The target was the initiator binding domain-containing protein of Tritrichomonas foetus, possibly a single domain of it: MKYEDSITIDNVIQRIDDKLSLHSQISNSFSNSNSVSIHNYLEEEILFVSSHFYEISKENIERLDLSIIELILKNQKLMILNEDSLFSFILSLYLKDHSYGILFEYIEFQNLNPNSFEQFITLFDLCDLNLSIWSSICKRLVEEVQNTNNSFNNKRYFIKYSIPYNNQNFEGILHFLTKENQKTGNSNINEFIEIQAS

The starting binder was a nanobody, numbered here sequentially along its chain: QVQLVESGGGLVQAGGSLRLSCAASGRISDRYRFGWFRQAPGKERDIVAAILWSDDVTYYADSVKGRFTISRDNAKNTVYLQMNSLKPEDTAVYYCNARELRIRGGESPESWGQGTQVTVSS

A model of the two together, with the target as the first chain:
Amino acid sequence: MKYEDSITIDNVIQRIDDKLSLHSQISNSFSNSNSVSIHNYLEEEILFVSSHFYEISKENIERLDLSIIELILKNQKLMILNEDSLFSFILSLYLKDHSYGILFEYIEFQNLNPNSFEQFITLFDLCDLNLSIWSSICKRLVEEVQNTNNSFNNKRYFIKYSIPYNNQNFEGILHFLTKENQKTGNSNINEFIEIQAS
Amino acid sequence: QVQLVESGGGLVQAGGSLRLSCAASGRISDRYRFGWFRQAPGKERDIVAAILWSDDVTYYADSVKGRFTISRDNAKNTVYLQMNSLKPEDTAVYYCNARELRIRGGESPESWGQGTQVTVSS
Repeated sequence: MKYEDSITIDNVIQRIDDKLSLHSQISNSFSNSNSVSIHNYLEEEILFVSSHFYEISKENIERLDLSIIELILKNQKLMILNEDSLFSFILSLYLKDHSYGILFEYIEFQNLNPNSFEQFITLFDLCDLNLSIWSSICKRLVEEVQNTNNSFNNKRYFIKYSIPYNNQNFEGILHFLTKENQKTGNSNINEFIEIQAS
Repeated sequence: QVQLVESGGGLVQAGGSLRLSCAASGRISDRYRFGWFRQAPGKERDIVAAILWSDDVTYYADSVKGRFTISRDNAKNTVYLQMNSLKPEDTAVYYCNARELRIRGGESPESWGQGTQVTVSS
């Protein structure tokens, strides 16, 4: 192998491929599996990919084995654009092959925007859930409760409001209409009016 | 068992548009995820977009965000991929996929269509 000792964004994935191929040939030749960590053998390359993750083509990274991708994502020098971009990458792998579901362990769910989190909850197969992923989901949900500005602790209760009508206000009890409320969520008010005589 | 038939592929100039259709037959539950995948020559099959049968939550690969739109018509048992601002890089065989997402253990049935060719010339 001819490596100029200069790892670049353009050559690092090929360097990993070449080293893995050579390592496989050497291991087979000796019959003694040198299971001394592939991690150590690829340390420079993994560090480079992790620290430049946002610059390297996702197409090239996704060709690596799951075990190598996992080493990259758990490296302490990992540099990403944002959590949502990492999430999108992992989701694309998962939708192709659910064995990649373990990579969601490396997502900081508290830093996902609401759209990404909704995508995860909806598109993730619960049969692939593990304790690490569960713990991360729970941390986000607890944090959201703590960050609530105390605006709605009565979501299951009747909501009183005044309804103006002919320059008079009528007080009604608003009930959440189940199916139609979901359809009109963006229009804000779910309405079930019971007018009480005074 | 769901069966899938794609249509709508063809030859189009760069910057043009195509709409792919995936007609599904058989039993479709609310837990089905439909997806469009594509495979360019010499490349692995890759995810393009996904949608649930019962929910408007979608996924798009970064390479197609803003240009492609996945949608469904439950009355026609059909999933669509609207492909706008097409580029030569979008040239591939496009496959429709359906997978039933399960909450409990067991096999998750998965079905693939035969594929439809999309060719974008410059």

All structures were computer models of the binder with its target, and all binding outcomes were predictions drawn from them rather than measurements.

The first candidate carried p.Glu107Pro and p.Pro109Leu in the binder's CDR3, where neither original residue had a steady contact with the target. It was predicted to bind more tightly than the starting design and became the template, the best design so far and the basis for further replacements. The new residues made no steady contact either. Moving a proline may have changed the loop's preferred shape, and a negative charge was also removed, but neither replacement could be credited alone.

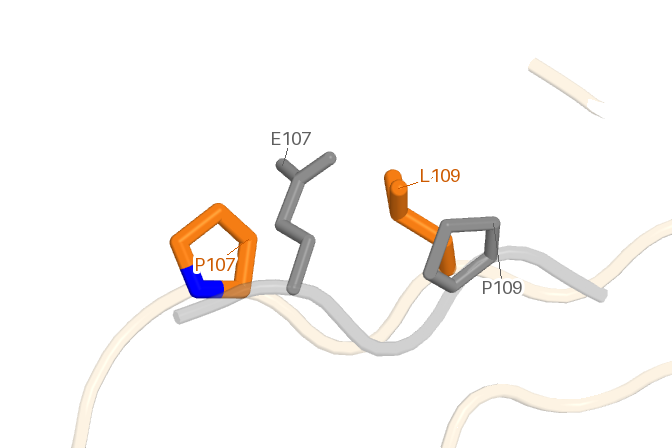
Close-up of p.Glu107Pro and p.Pro109Leu, with old side chains gray and new ones orange; target residues, blue in other close-ups, are too distant to be drawn. Throughout, dashed lines are the polar contacts of just the one model drawn; the text follows the consensus of the predictions, so the two can differ.

In CDR1, p.Arg31Asn replaced an arginine that had no steady hold on the target. Computed binding went down, and the template was kept. The candidate could not be placed on the target with confidence. No lost contact explained this, although the arginine may have contributed through its charge or by supporting the loop.

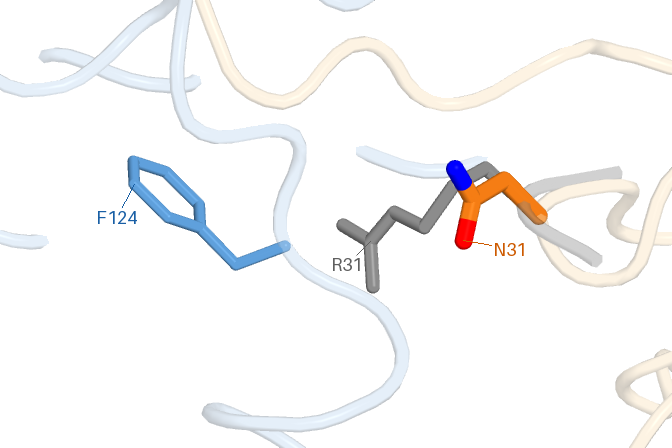
Close-up of p.Arg31Asn with target Phe124.

The replacement p.Arg104Gly removed a CDR3 side chain that only grazed target Cys127. This candidate was predicted to bind far more weakly and was set aside. Its model gave no reliable binding position. So faint a contact seemed an insufficient explanation; glycine may instead have loosened the loop, or the positive charge may have mattered near the target's acidic residues.

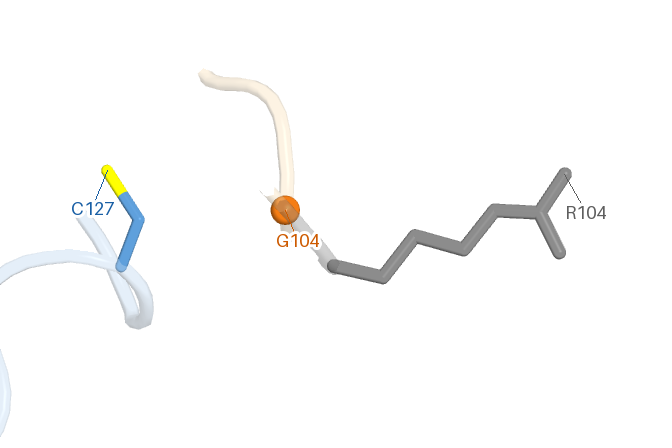
Close-up of p.Arg104Gly with target Cys127.

The next candidate combined p.Arg33Thr in CDR1 with p.Val57Thr in CDR2. Arg33 had lain against target Leu95 and Leu123 and hydrogen-bonded to His98, while Val57 rested on target Glu118, Gln119 and Thr122. The pair was computed to be strongly unfavorable and was dropped. No dependable complex emerged. Threonine resembles valine in shape but exchanges a methyl for a hydroxyl, which could be costly in a packed position, although the loss of Arg33 might also have contributed.

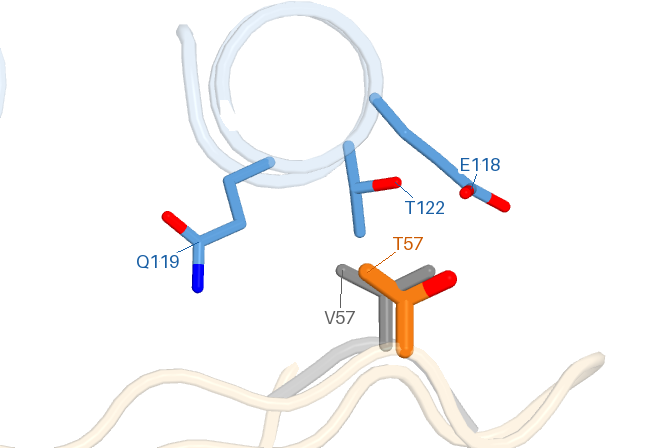
Close-up of p.Val57Thr with target Glu118, Gln119 and Thr122.

Another candidate paired p.Leu52Lys in CDR2 with p.Ser108Leu in CDR3. Leu52 had leaned on target Thr122, and Ser108 had no steady partner. Computed binding was essentially unchanged, so the template stood. Lys52 still met Thr122, probably through the hydrocarbon part of its side chain, and Leu108 found no lasting contact. Elsewhere, the binder's Arg33 lost its hydrogen bond to His98 and its packing against Leu123, with no evident net cost.

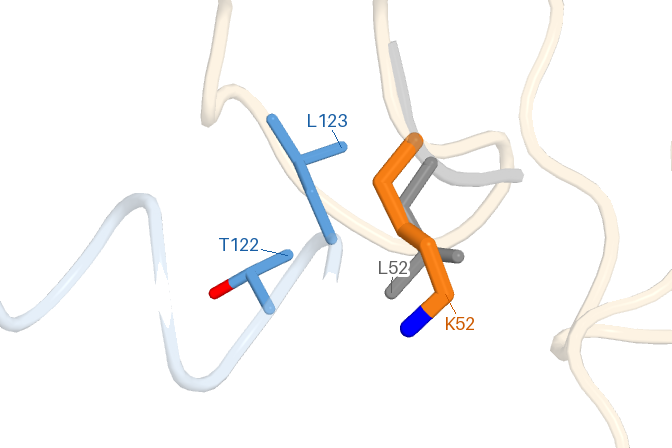
Close-up of p.Leu52Lys with target Thr122 and Leu123.

In CDR2, p.Thr58Asn and p.Tyr59Thr were introduced together. Thr58 had formed a backbone hydrogen bond with target Gln119, and Tyr59 had covered Leu91, Ser92 and Leu95 on a target helix. Computed binding fell sharply, and neither replacement was retained. The binder's placement became uncertain. A short threonine was unlikely to cover the leucines as an aromatic ring had, though this candidate could not separate that effect from the change at position 58.

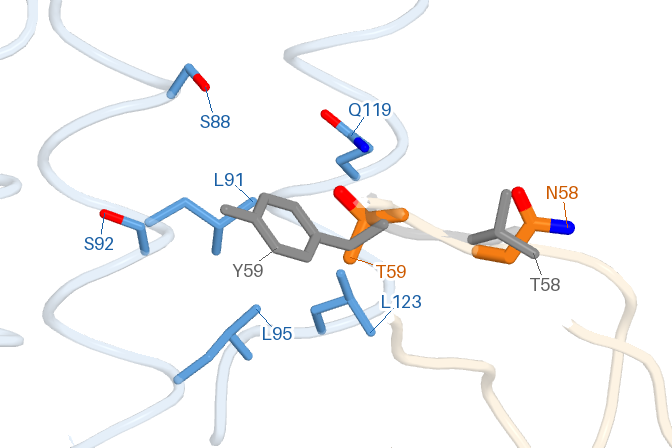
Close-up of p.Tyr59Thr and p.Thr58Asn, laid onto the template's pose, with target residues including Leu91, Ser92, Leu95 and Gln119.

The replacement p.Ser108Leu was then made alone, at a serine without steady target contact. The candidate was predicted to bind about as tightly as the template, which remained in place. Leucine again engaged nothing consistently, so the added hydrophobic surface apparently had no partner. This also suggested that p.Leu52Lys had been roughly neutral in the earlier pairing.

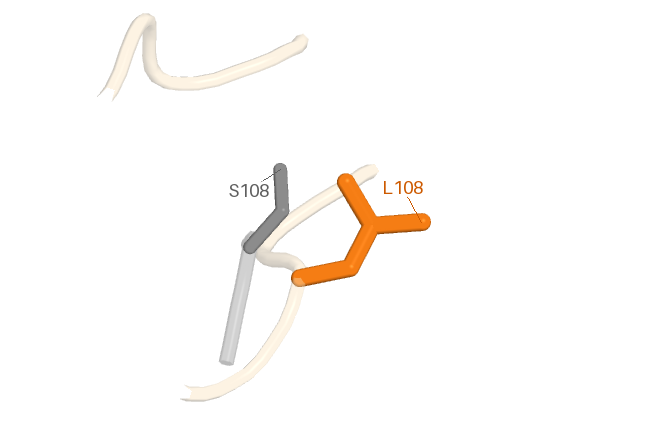
Close-up of p.Ser108Leu, with no target residue near enough to be drawn.

The following candidate brought together p.Val57Ser, p.Tyr59Pro and, in CDR3, p.Ile103Leu. Val57 had contacted target Glu118, Gln119 and Thr122, Tyr59 had contacted Leu91, Ser92 and Leu95, and Ile103 had just brushed Cys127. It was predicted to bind much more weakly and was discarded. No trustworthy pose was obtained. Serine and proline would both offer less nonpolar surface to the target's helices, and proline could also distort the binder's strand, but the individual contributions were unresolved.

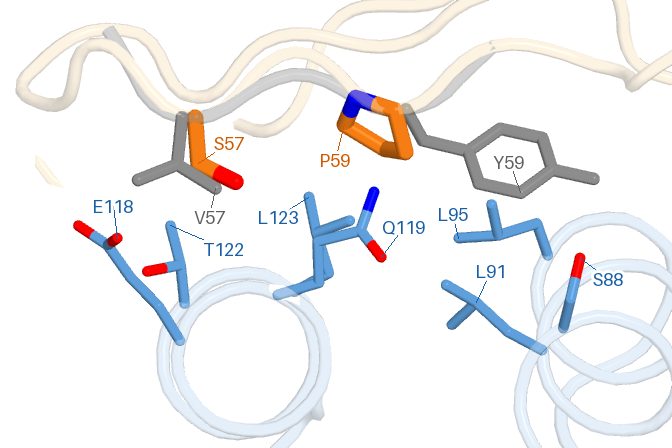
Close-up of p.Tyr59Pro and p.Val57Ser, laid onto the template's pose, with target residues including Leu91, Leu95, Glu118, Gln119 and Thr122.

Next, p.Leu52Lys was combined with p.Asp55Pro in CDR2 and p.Glu100Lys in CDR3. Leu52 had rested on target Thr122, Asp55 had sat near the similarly charged Glu118, and Glu100 had lightly touched Asp125. Computed binding went up, and this candidate became the template. Lys52 preserved the contact with Thr122, Pro55 added its ring against the same residue, and Lys100 had no steady partner. Relief of repulsion was a plausible reason, since acidic side chains had been removed from beside acidic target residues and positive charge added. The gain could be assigned only to the set.

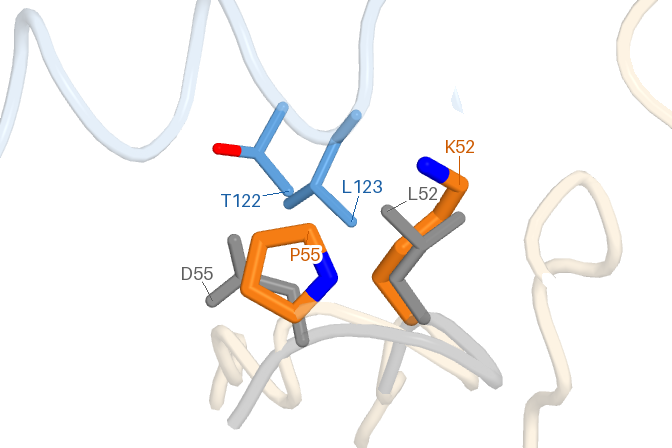
Close-up of p.Leu52Lys and p.Asp55Pro with target Thr122 and Leu123.

The conservative replacement p.Arg99Lys altered a CDR3 residue that both packed against and hydrogen-bonded to target His98. It was computed to be favorable and was carried into a new template. Lys99 kept the packing but not the hydrogen bond, and the binder's Arg33 also lost its bond to His98 and its packing against Leu123. The contacts did not account for the gain, but they suggested that these hydrogen bonds were dispensable.

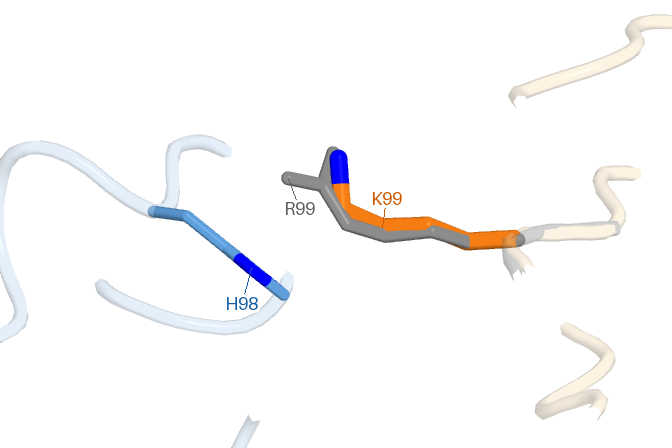
Close-up of p.Arg99Lys with target His98, the old binder laid onto the new pose.

A further candidate carried p.Arg31Gln in CDR1 with p.Leu101Ile and p.Arg102Gln in CDR3. Arg31 had no steady contact, and Leu101 lay against target Leu123 and Asp125. Arg102 formed salt bridges with target Asp125 and Asp128, packed against Asp125 and Cys127, and made hydrogen bonds through the backbone with Asp125 and Leu126. Computed binding dropped steeply, and the template was kept. Gln31 remained unengaged, Ile101 retained Asp125 but lost Leu123, and Gln102 merely skimmed Asp125, Leu126 and Cys127. Neutral glutamine cannot form salt bridges, which made position 102 the likeliest cause, though it was not isolated.

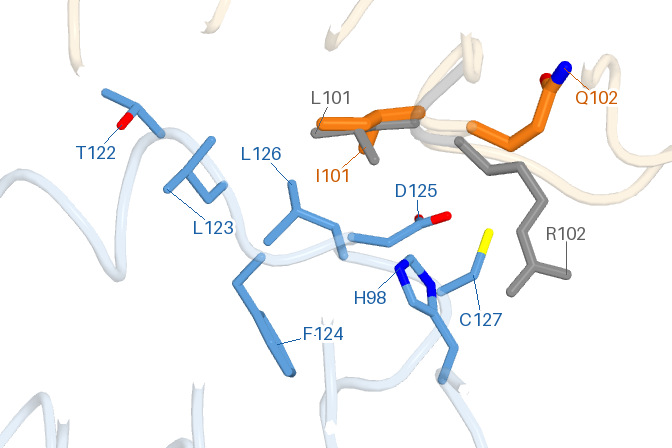
Close-up of p.Arg102Gln and p.Leu101Ile with target His98 and the stretch from Thr122 to Cys127.

The reversion p.Lys52Leu was tested with p.Val57Pro and p.Ile103Leu. Lys52 had met target Thr122, Val57 had met Glu118, Gln119 and Thr122, and Ile103 had only grazed Leu126 and Cys127. The combination was computed to be highly unfavorable and was not adopted. The model left the binding position in doubt. Leucine had already been accommodated at position 52, and the change at 103 was mild, so suspicion fell on Pro57, whose constrained backbone may have displaced this part of CDR2.

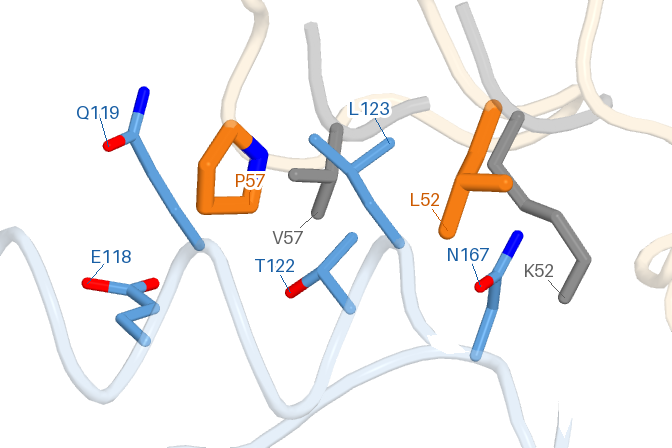
Close-up of p.Val57Pro and p.Lys52Leu with target residues including Glu118, Gln119, Thr122 and Leu123.

In another pairing, p.Arg31Asp reversed the charge of a residue without steady contacts, while p.Val57Leu enlarged the side chain resting on target Glu118, Gln119 and Thr122. The candidate was predicted to bind far more weakly and was left behind. It had no reliable pose. Leucine may have fitted poorly where the compact valine had sat, but losing Arg31 had previously been unfavorable by itself, so either replacement could have been responsible.

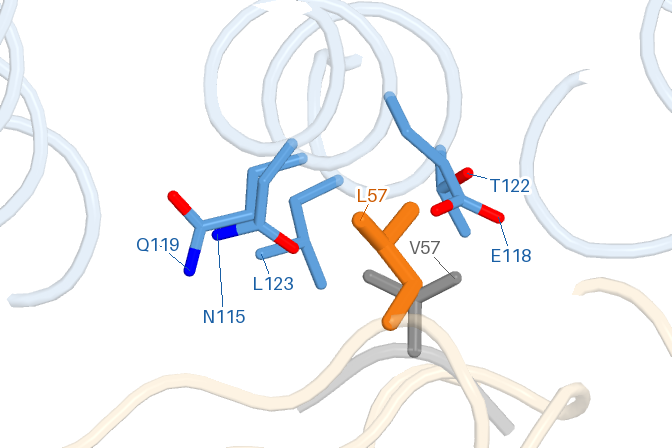
Close-up of p.Val57Leu, laid onto the template's pose, with target residues including Glu118, Gln119 and Thr122.

The replacements p.Arg33Ile, p.Pro55Ala and p.Arg104Gly were made together. In this template, Arg33 only brushed target Leu95, His98 and Leu123, Pro55 packed against Thr122, and Arg104 lightly touched Cys127. Computed binding went down substantially, and the template was unchanged. Ile33 packed against Leu123 while the binder's Leu101 lost that contact, Ala55 no longer held Thr122, and Gly104 still grazed Cys127. The missing proline contact and the glycine, already unfavorable alone, may both have contributed.

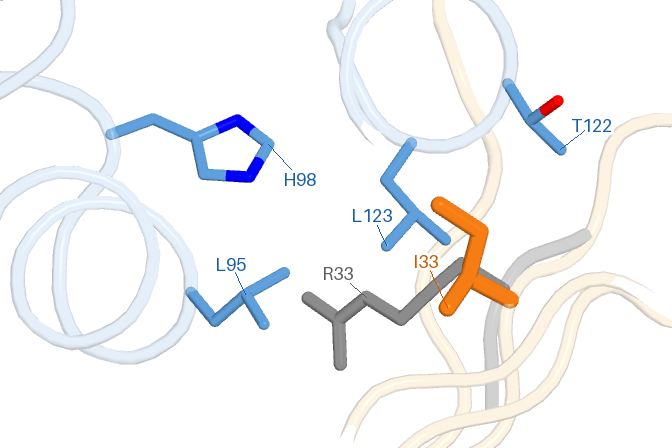
Close-up of p.Arg33Ile with target Leu95, His98, Thr122 and Leu123.

Next came p.Thr58Asn with p.Ile103Tyr. Thr58 had made its backbone hydrogen bond to target Gln119, and Ile103 had been in marginal contact with Leu126 and Cys127. This candidate was predicted to bind more weakly and was not kept. Asn58 preserved the hydrogen bond, and Tyr103 touched the same residues just as faintly, so the contacts offered no explanation. Both replacements removed a β-branched side chain, which might have affected the local backbone shape.

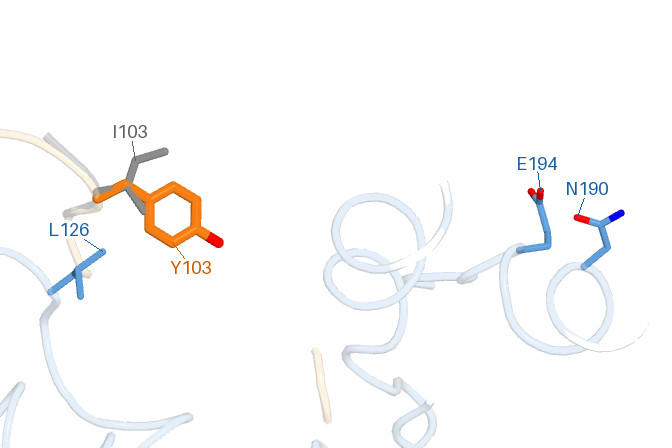
Close-up of p.Ile103Tyr with target Leu126, Asn190 and Glu194.

The replacement p.Arg104Gly was revisited alone in the current template, where the arginine still only skimmed target Cys127. It was computed to be unfavorable, though less severely than in the earlier template, and was dropped. Gly104 kept the faint contact. In the binder's framework, Phe37 gained packing against target Leu95 and Asp46 against Lys96, but Arg102 lost its packing against Asp125. Arg104 may therefore have helped indirectly, by steadying the loop that presented Arg102.

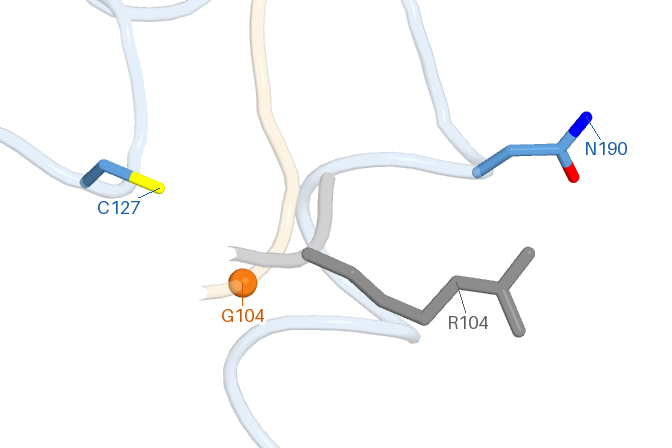
Close-up of p.Arg104Gly with target Cys127 and Asn190.

The replacement p.Arg33Ile was likewise examined alone, removing an arginine that lightly touched target Leu95, His98 and Leu123. Computed binding stayed about level, and the template was retained. Ile33 packed against Leu123 as the binder's Leu101 lost that contact, an apparent exchange of one hydrophobic partner for another. The binder's Asp62 also gained a salt bridge with target Lys58. The result pointed to the other replacements as the likelier source of the loss when p.Arg33Ile accompanied p.Pro55Ala and p.Arg104Gly.

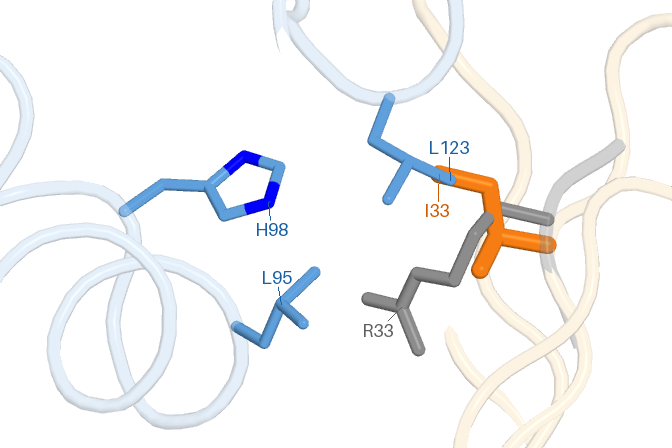
Close-up of p.Arg33Ile with target Leu95, His98 and Leu123.

The best design overall was the template established by p.Arg99Lys, which also carried p.Leu52Lys, p.Asp55Pro, p.Glu100Lys, p.Glu107Pro and p.Pro109Leu. It was predicted to bind far more tightly than the starting nanobody, although its modeled interface was only moderately confident.

Its sequence was: QVQLVESGGGLVQAGGSLRLSCAASGRISDRYRFGWFRQAPGKERDIVAAIKWSPDVTYYADSVKGRFTISRDNAKNTVYLQMNSLKPEDTAVYYCNAKKLRIRGGPSLESWGQGTQVTVSS

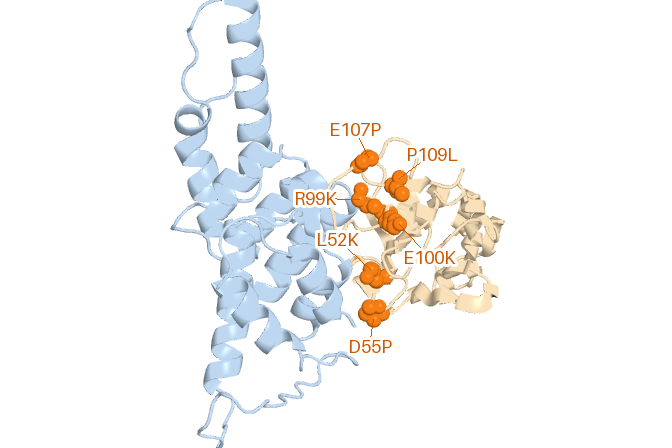
The whole final complex, with the target pale blue, the binder pale orange and the side chains that differ from the start shown as orange spheres.

Taken together, the predictions favored a binder that packed against the target's helices and brought positive charge to its acidic residues. Over target Leu91, Ser92 and Leu95, they favored the aromatic Tyr59, beside the framework contacts of Ile47 and Phe37 and a salt bridge from Asp46 to target Lys96; those framework residues were never varied. Against target Glu118, Gln119 and Thr122, they favored a compact, nonpolar Val57, with Thr58 supplying a backbone hydrogen bond and Pro55 and Lys52 resting on Thr122. In CDR3, they favored Lys99 against target His98, Leu101 against Leu123 and Asp125, and the long, positively charged Arg102 bridging Asp125 and Asp128. Positions 33 and 108 tolerated isoleucine and leucine, respectively, without benefit.

The predictions argued against acidic side chains near target Glu118 and Asp125, against neutralizing position 102, and against replacing Val57 or shrinking Tyr59, although all of this evidence came from combined replacements. They also favored retaining Arg31 and Arg104, whose individual replacement lowered computed binding even though they had little or no direct contact with the target.